The target is an OTU domain-containing protein, with the sequence MPNLGESFTKIDVPADGSCLFWAVALAYLTPVKNNDALFRQRYEALFGNGETVTQGLDHIKNLVQNYNTYDDTFVDLVRNTFRSRVVDHIRSHENEFRAFVEGESGRSFDDYLQDMKNPNTWGGEPEIRAMSTMLGADNHQRIS

The starting nanobody, numbered sequentially along its chain, is EVQLVESGGGLVQAGGSLRLSCVASGINVSDALLAWYRQPPGNERDWVATIYIGVIVYADSVKGRFTVSRDNAKNTLYLQMNSLEPEDTATYYCWDFLRQIWGQGTLVTVSS

All structures and changes in binding described here are computational predictions, unconfirmed by measurement.

The first mutant combines Leu33→Arg in CDR1, Tyr52→Phe in CDR2 and Leu98→Ile in CDR3, and ranks far worse than the starting design. The original residues pack against a largely nonpolar helical surface of the target, including Ala23, Val24, Leu26, Ala27 and Tyr28. The mutant cannot be placed with confidence. A charge beside this surface is a plausible cause, though no single mutation is isolated.

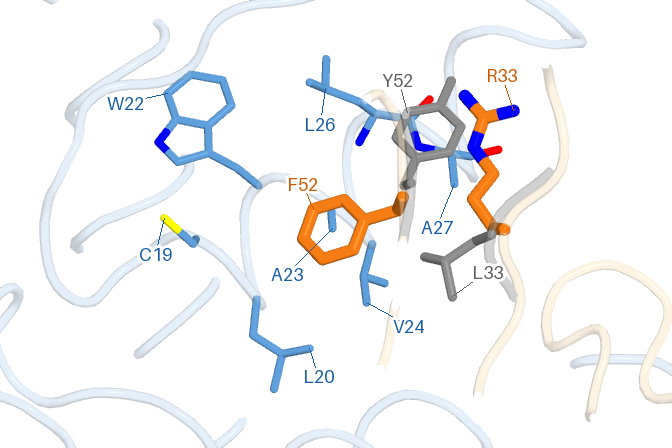
Leu33→Arg and Tyr52→Phe overlaid on the earlier pose near target Val24 and Ala27, with old side chains gray, new ones orange and target residues blue. Dashes in these pictures mark polar contacts in a single prediction; the description keeps to bonds found in a majority of the models.

With Val57→Leu in CDR2, plus Phe97→Tyr and Leu98→Ile in CDR3, the nanobody ranks far worse and has no reliable pose. Phe97 normally lies among target Val24, Ile128, Met131, Ser132 and Leu135, where a hydroxyl may be hard to bury. Crowding at position 57, beside target Cys19 and Leu20, could also contribute.

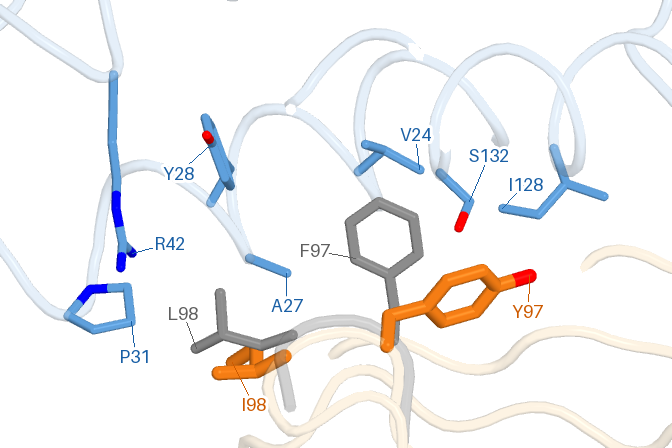
Phe97→Tyr and Leu98→Ile overlaid on the earlier pose near target Val24, Tyr28 and Ile128.

Thr50→Ile and Ile53→Tyr in CDR2, together with Arg99→Lys in CDR3, rank better, and all three enter the running best. Position 50 moves from target Leu20 to Ile128, while Tyr53 lies along the target loop at Phe8, Thr9 and Ile11. Lys99 has no lasting contact. Framework Tyr37 gains a hydrogen bond to target Glu125 as framework Trp47 loses one. Added hydrophobic surface may help, but the credit cannot be divided.

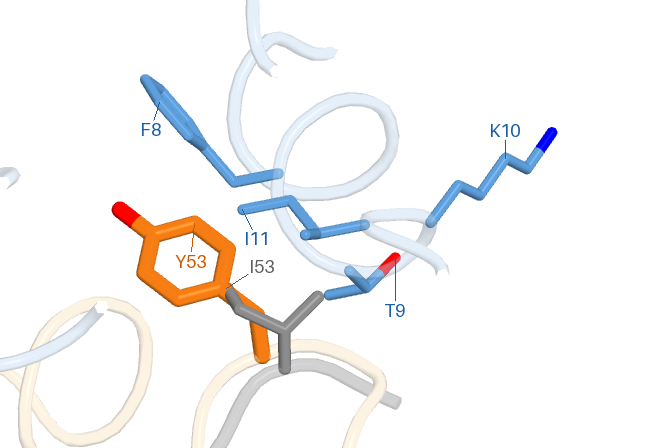
Ile53→Tyr beside target Phe8, Thr9, Lys10 and Ile11.

Pairing Tyr52→Phe with Lys99→Arg gives a mutant that ranks far worse than the running best. Phe52 still meets target Leu26 and Ala27, but the nanobody shifts, separating its Leu33 from target Val24. Neither residue at 99 holds a steady contact, so suspicion falls on the missing hydroxyl, although the contacts reveal no role for it.

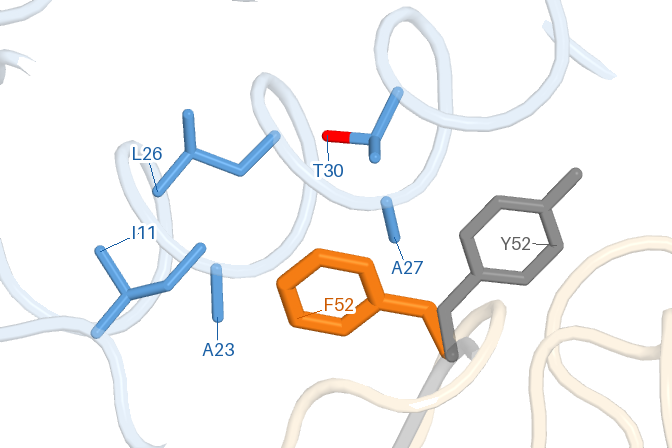
Tyr52→Phe near target Leu26 and Ala27, with the old binder overlaid on the new pose.

Gly54→Tyr, alone in CDR2, ranks far worse. The glycine forms a backbone-to-backbone hydrogen bond with target Thr9, whereas the mutant has no dependable placement. So close an approach may leave no room for an aromatic ring.

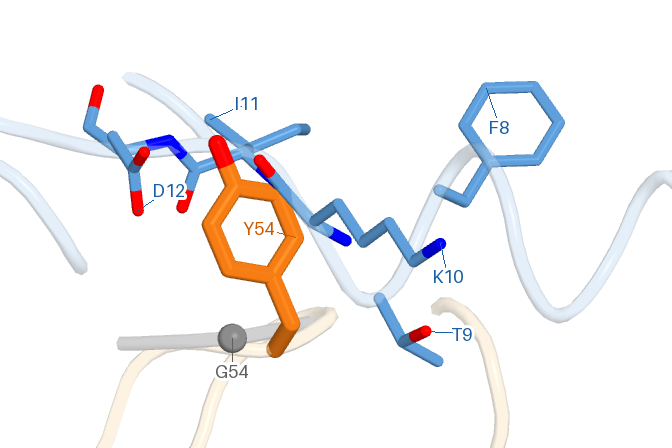
Gly54→Tyr overlaid on the earlier pose near target Phe8, Thr9 and Lys10.

Leu98→Met ranks about the same as the running best and is not retained. Leucine touches target Ala27 and Tyr28, while methionine keeps only Tyr28 in a shifted pose. A flexible hydrophobic chain seems tolerable here without adding anything.

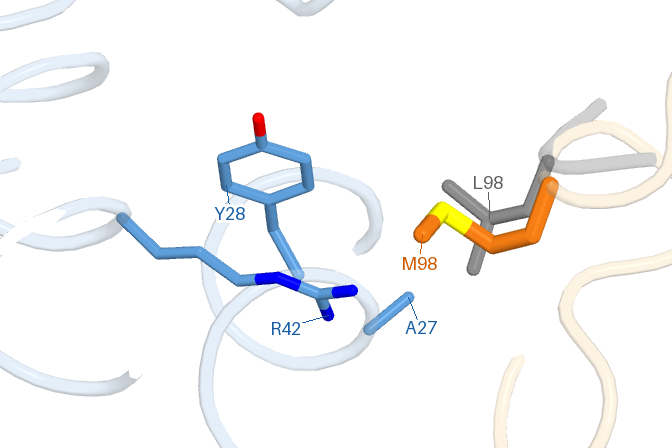
Leu98→Met beside target Ala27 and Tyr28.

The combination of Gly54→Asn and Leu98→Ile ranks better and becomes the running best. Ile98 preserves the packing on target Ala27 and Tyr28, while Asn54 gives up the bond to target Thr9 without a steady replacement. The pose shifts, and the nanobody's Ile50 moves from target Ile128 to Leu20. These contacts do not clearly explain the gain.

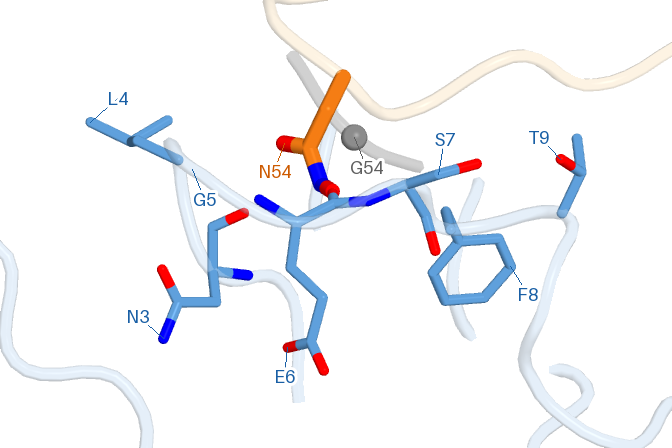
Gly54→Asn near target residues Asn3 to Thr9.

After Ile98→Arg, the design ranks far worse. No trustworthy pose emerges, perhaps because a long, charged side chain is a poor substitute for isoleucine against target Ala27 and Tyr28.

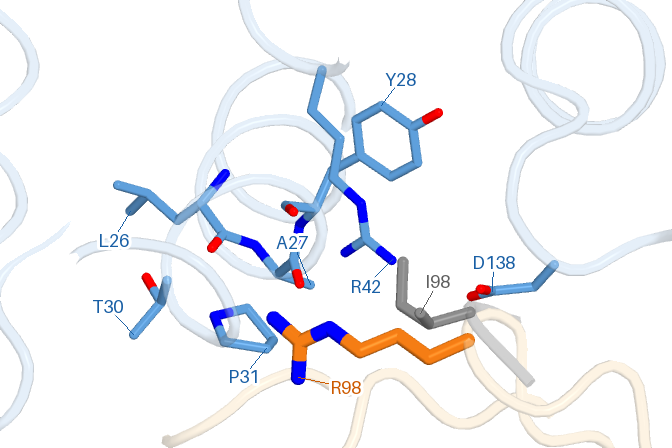
Ile98→Arg overlaid on the earlier pose near target Ala27, Tyr28 and Arg42.

A mutant carrying Tyr53→Asp and Val55→Ile in CDR2, with Ile98→Ala, ranks far worse, and its binding mode is unresolved. In the running best, Tyr53 only grazes target Leu4, and Val55 rests on target Cys19. The new charge, extra bulk at 55 or reduced packing at 98 could each be responsible.

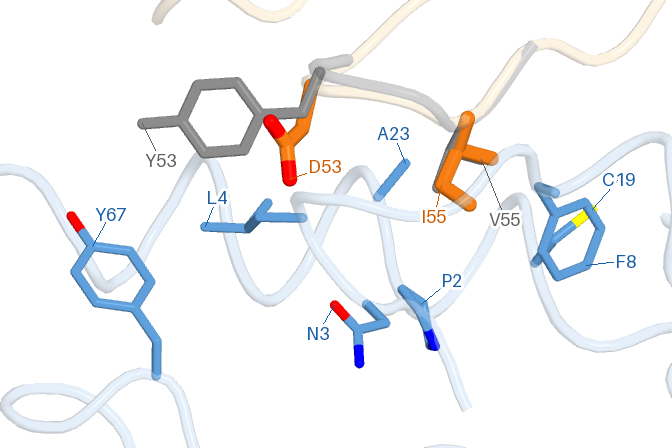
Tyr53→Asp and Val55→Ile overlaid on the earlier pose near target Leu4, Phe8 and Cys19.

Tyr53→Ser and Asn54→Leu, joined by Trp95→Met in CDR3, rank far worse. The mutant lacks a convincing pose. Of the replaced residues, only Trp95 packs steadily, against target Ile128, so losing its ring may matter, though the CDR2 mutations cannot be excluded.

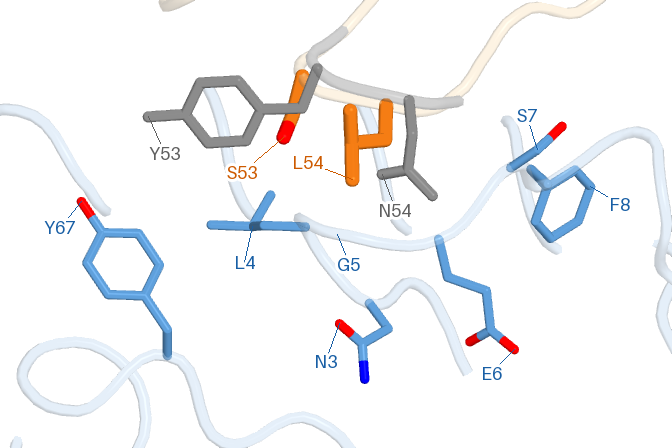
Tyr53→Ser and Asn54→Leu overlaid on the earlier pose near target Leu4 and Phe8.

When Leu33→Ser, Asn54→Tyr and Phe97→Met are made together, the result ranks far worse, with no well-defined complex. Leu33 covers target Ala23, Val24 and Ala27, and Phe97 bridges target Val24 and the helix bearing Ile128. Both hydrophobic contacts are probably weakened, and tyrosine at 54 has already fared poorly alone.

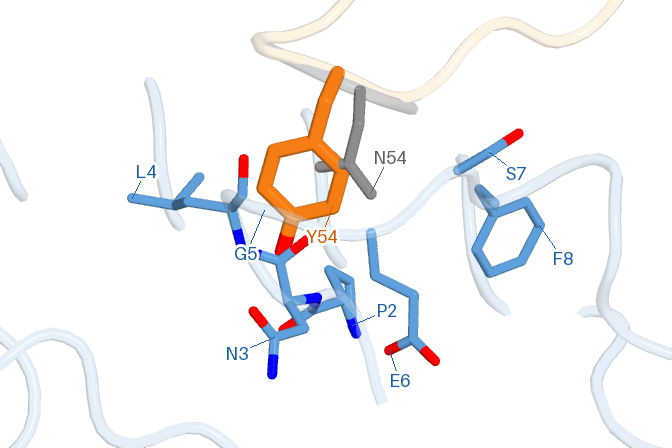
Asn54→Tyr overlaid on the earlier pose near target residues Pro2 to Phe8.

Val57→Trp ranks far worse than the running best. Valine fits against target Cys19 and Trp122, and the much larger indole may overfill that space, although the mutant's placement is too uncertain to show this.

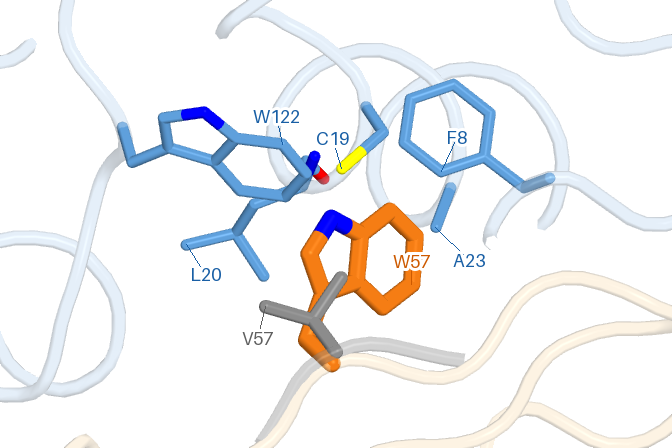
Val57→Trp overlaid on the earlier pose near target Cys19, Leu20 and Trp122.

With Ile98→Thr, the nanobody ranks far worse. Threonine still touches target Ala27 and Tyr28, but the neighboring nanobody residue Phe97 loses target Ile128. Since threonine is branched like isoleucine yet smaller and polar, the site appears to need hydrophobic bulk.

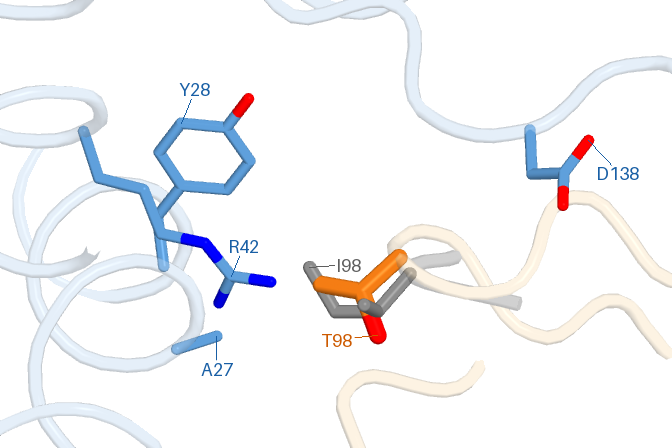
Ile98→Thr beside target Ala27 and Tyr28.

The reversion Asn54→Gly ranks worse. Glycine only brushes target Phe8, Thr9 and Ile11, and the nanobody's Ile50 returns from target Leu20 to Ile128. This isolates a benefit of Asn54, which, lacking steady contacts of its own here, may act through the positioning of CDR2.

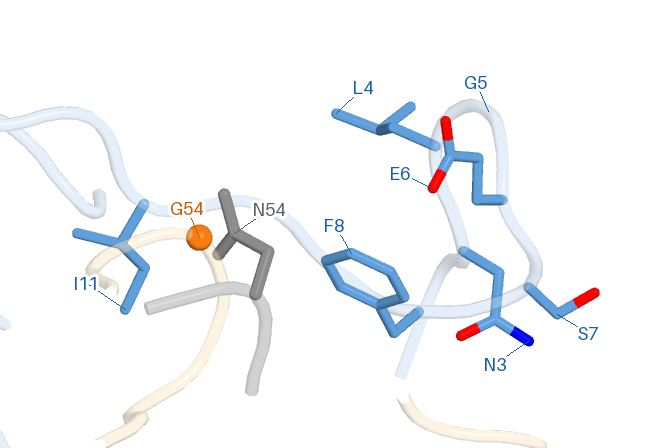
Asn54→Gly near target Phe8 and Ile11.

Val57→His ranks better and is carried into the running best. Histidine gives up valine's contact with target Cys19, keeps Trp122 and adds a hydrogen bond to the Gly123 backbone. The nanobody's Trp95 also gains packing on target Ser132. Imidazole, smaller than indole, plausibly supplies both a packing surface and a polar partner without crowding.

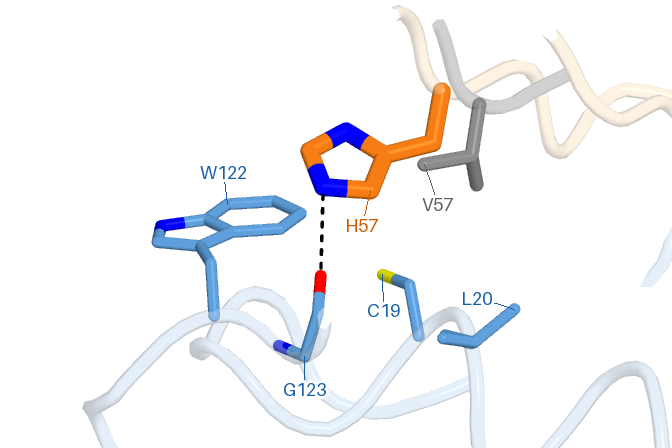
Val57→His beside target Trp122 and Gly123.

Tyr52→His produces a mutant that ranks far worse. Histidine retains target Ala23, Leu26 and Ala27 and hydrogen-bonds to the Ala27 backbone, but loses Ile11 as the pose shifts. Taken with the phenylalanine mutants, this suggests that tyrosine's full reach matters more than an added hydrogen bond.

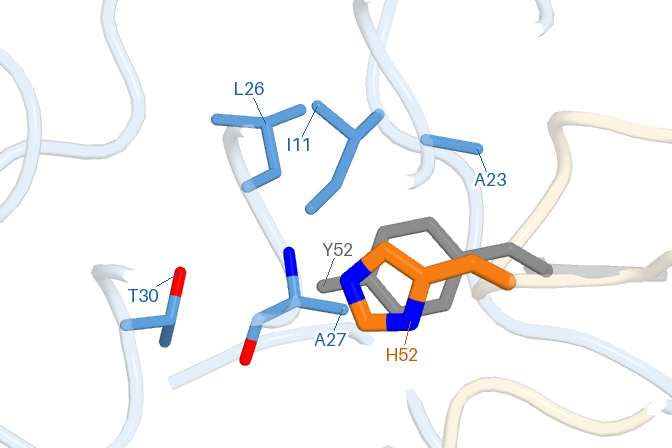
Tyr52→His near target Ile11, Ala23, Leu26 and Ala27.

The best design overall carries Thr50→Ile, Ile53→Tyr, Gly54→Asn, Val57→His, Leu98→Ile and Arg99→Lys. It ranks far better than the start and has a confidently predicted interface. Its sequence is EVQLVESGGGLVQAGGSLRLSCVASGINVSDALLAWYRQPPGNERDWVAIIYYNVIHYADSVKGRFTVSRDNAKNTLYLQMNSLEPEDTATYYCWDFIKQIWGQGTLVTVSS

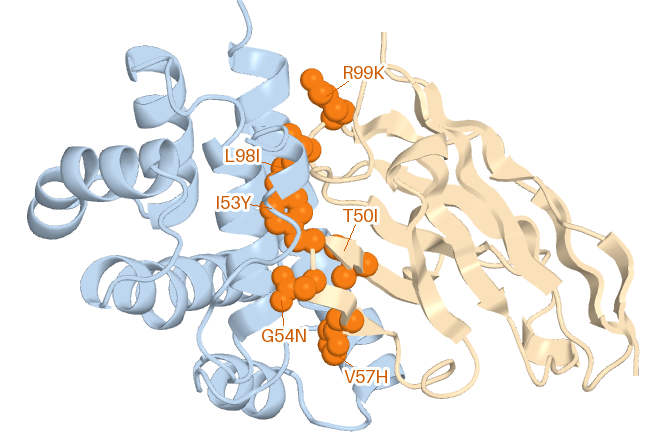
The final complex, with the target pale blue, the binder pale orange and side chains that differ from the start as orange spheres.

Against this target, the predictions favor hydrophobic cover of the helical surface. Nanobody Leu33 and Tyr52 share target Ala23 and Ala27, Ile50 meets Leu20, and Phe97 spans Val24, Ile128 and Met131, with framework Trp47 also on Ile128 and Trp95 on Ser132. Position 98 needs a medium-sized nonpolar side chain against target Ala27 and Tyr28. The evidence for 33, 50, 95 and 97 rests on contacts and combined mutations only.

At the target's loops, the predictions favor compact polar residues that reach the backbone. In the final model, nanobody His57 bonds to target Gly123 and Asn54 to Ile11, while Tyr53 and Val55 pack on Ile11 alongside. They disfavor tyrosine at 54, tryptophan at 57, charged or small polar residues at 98, and shorter rings in place of Tyr52.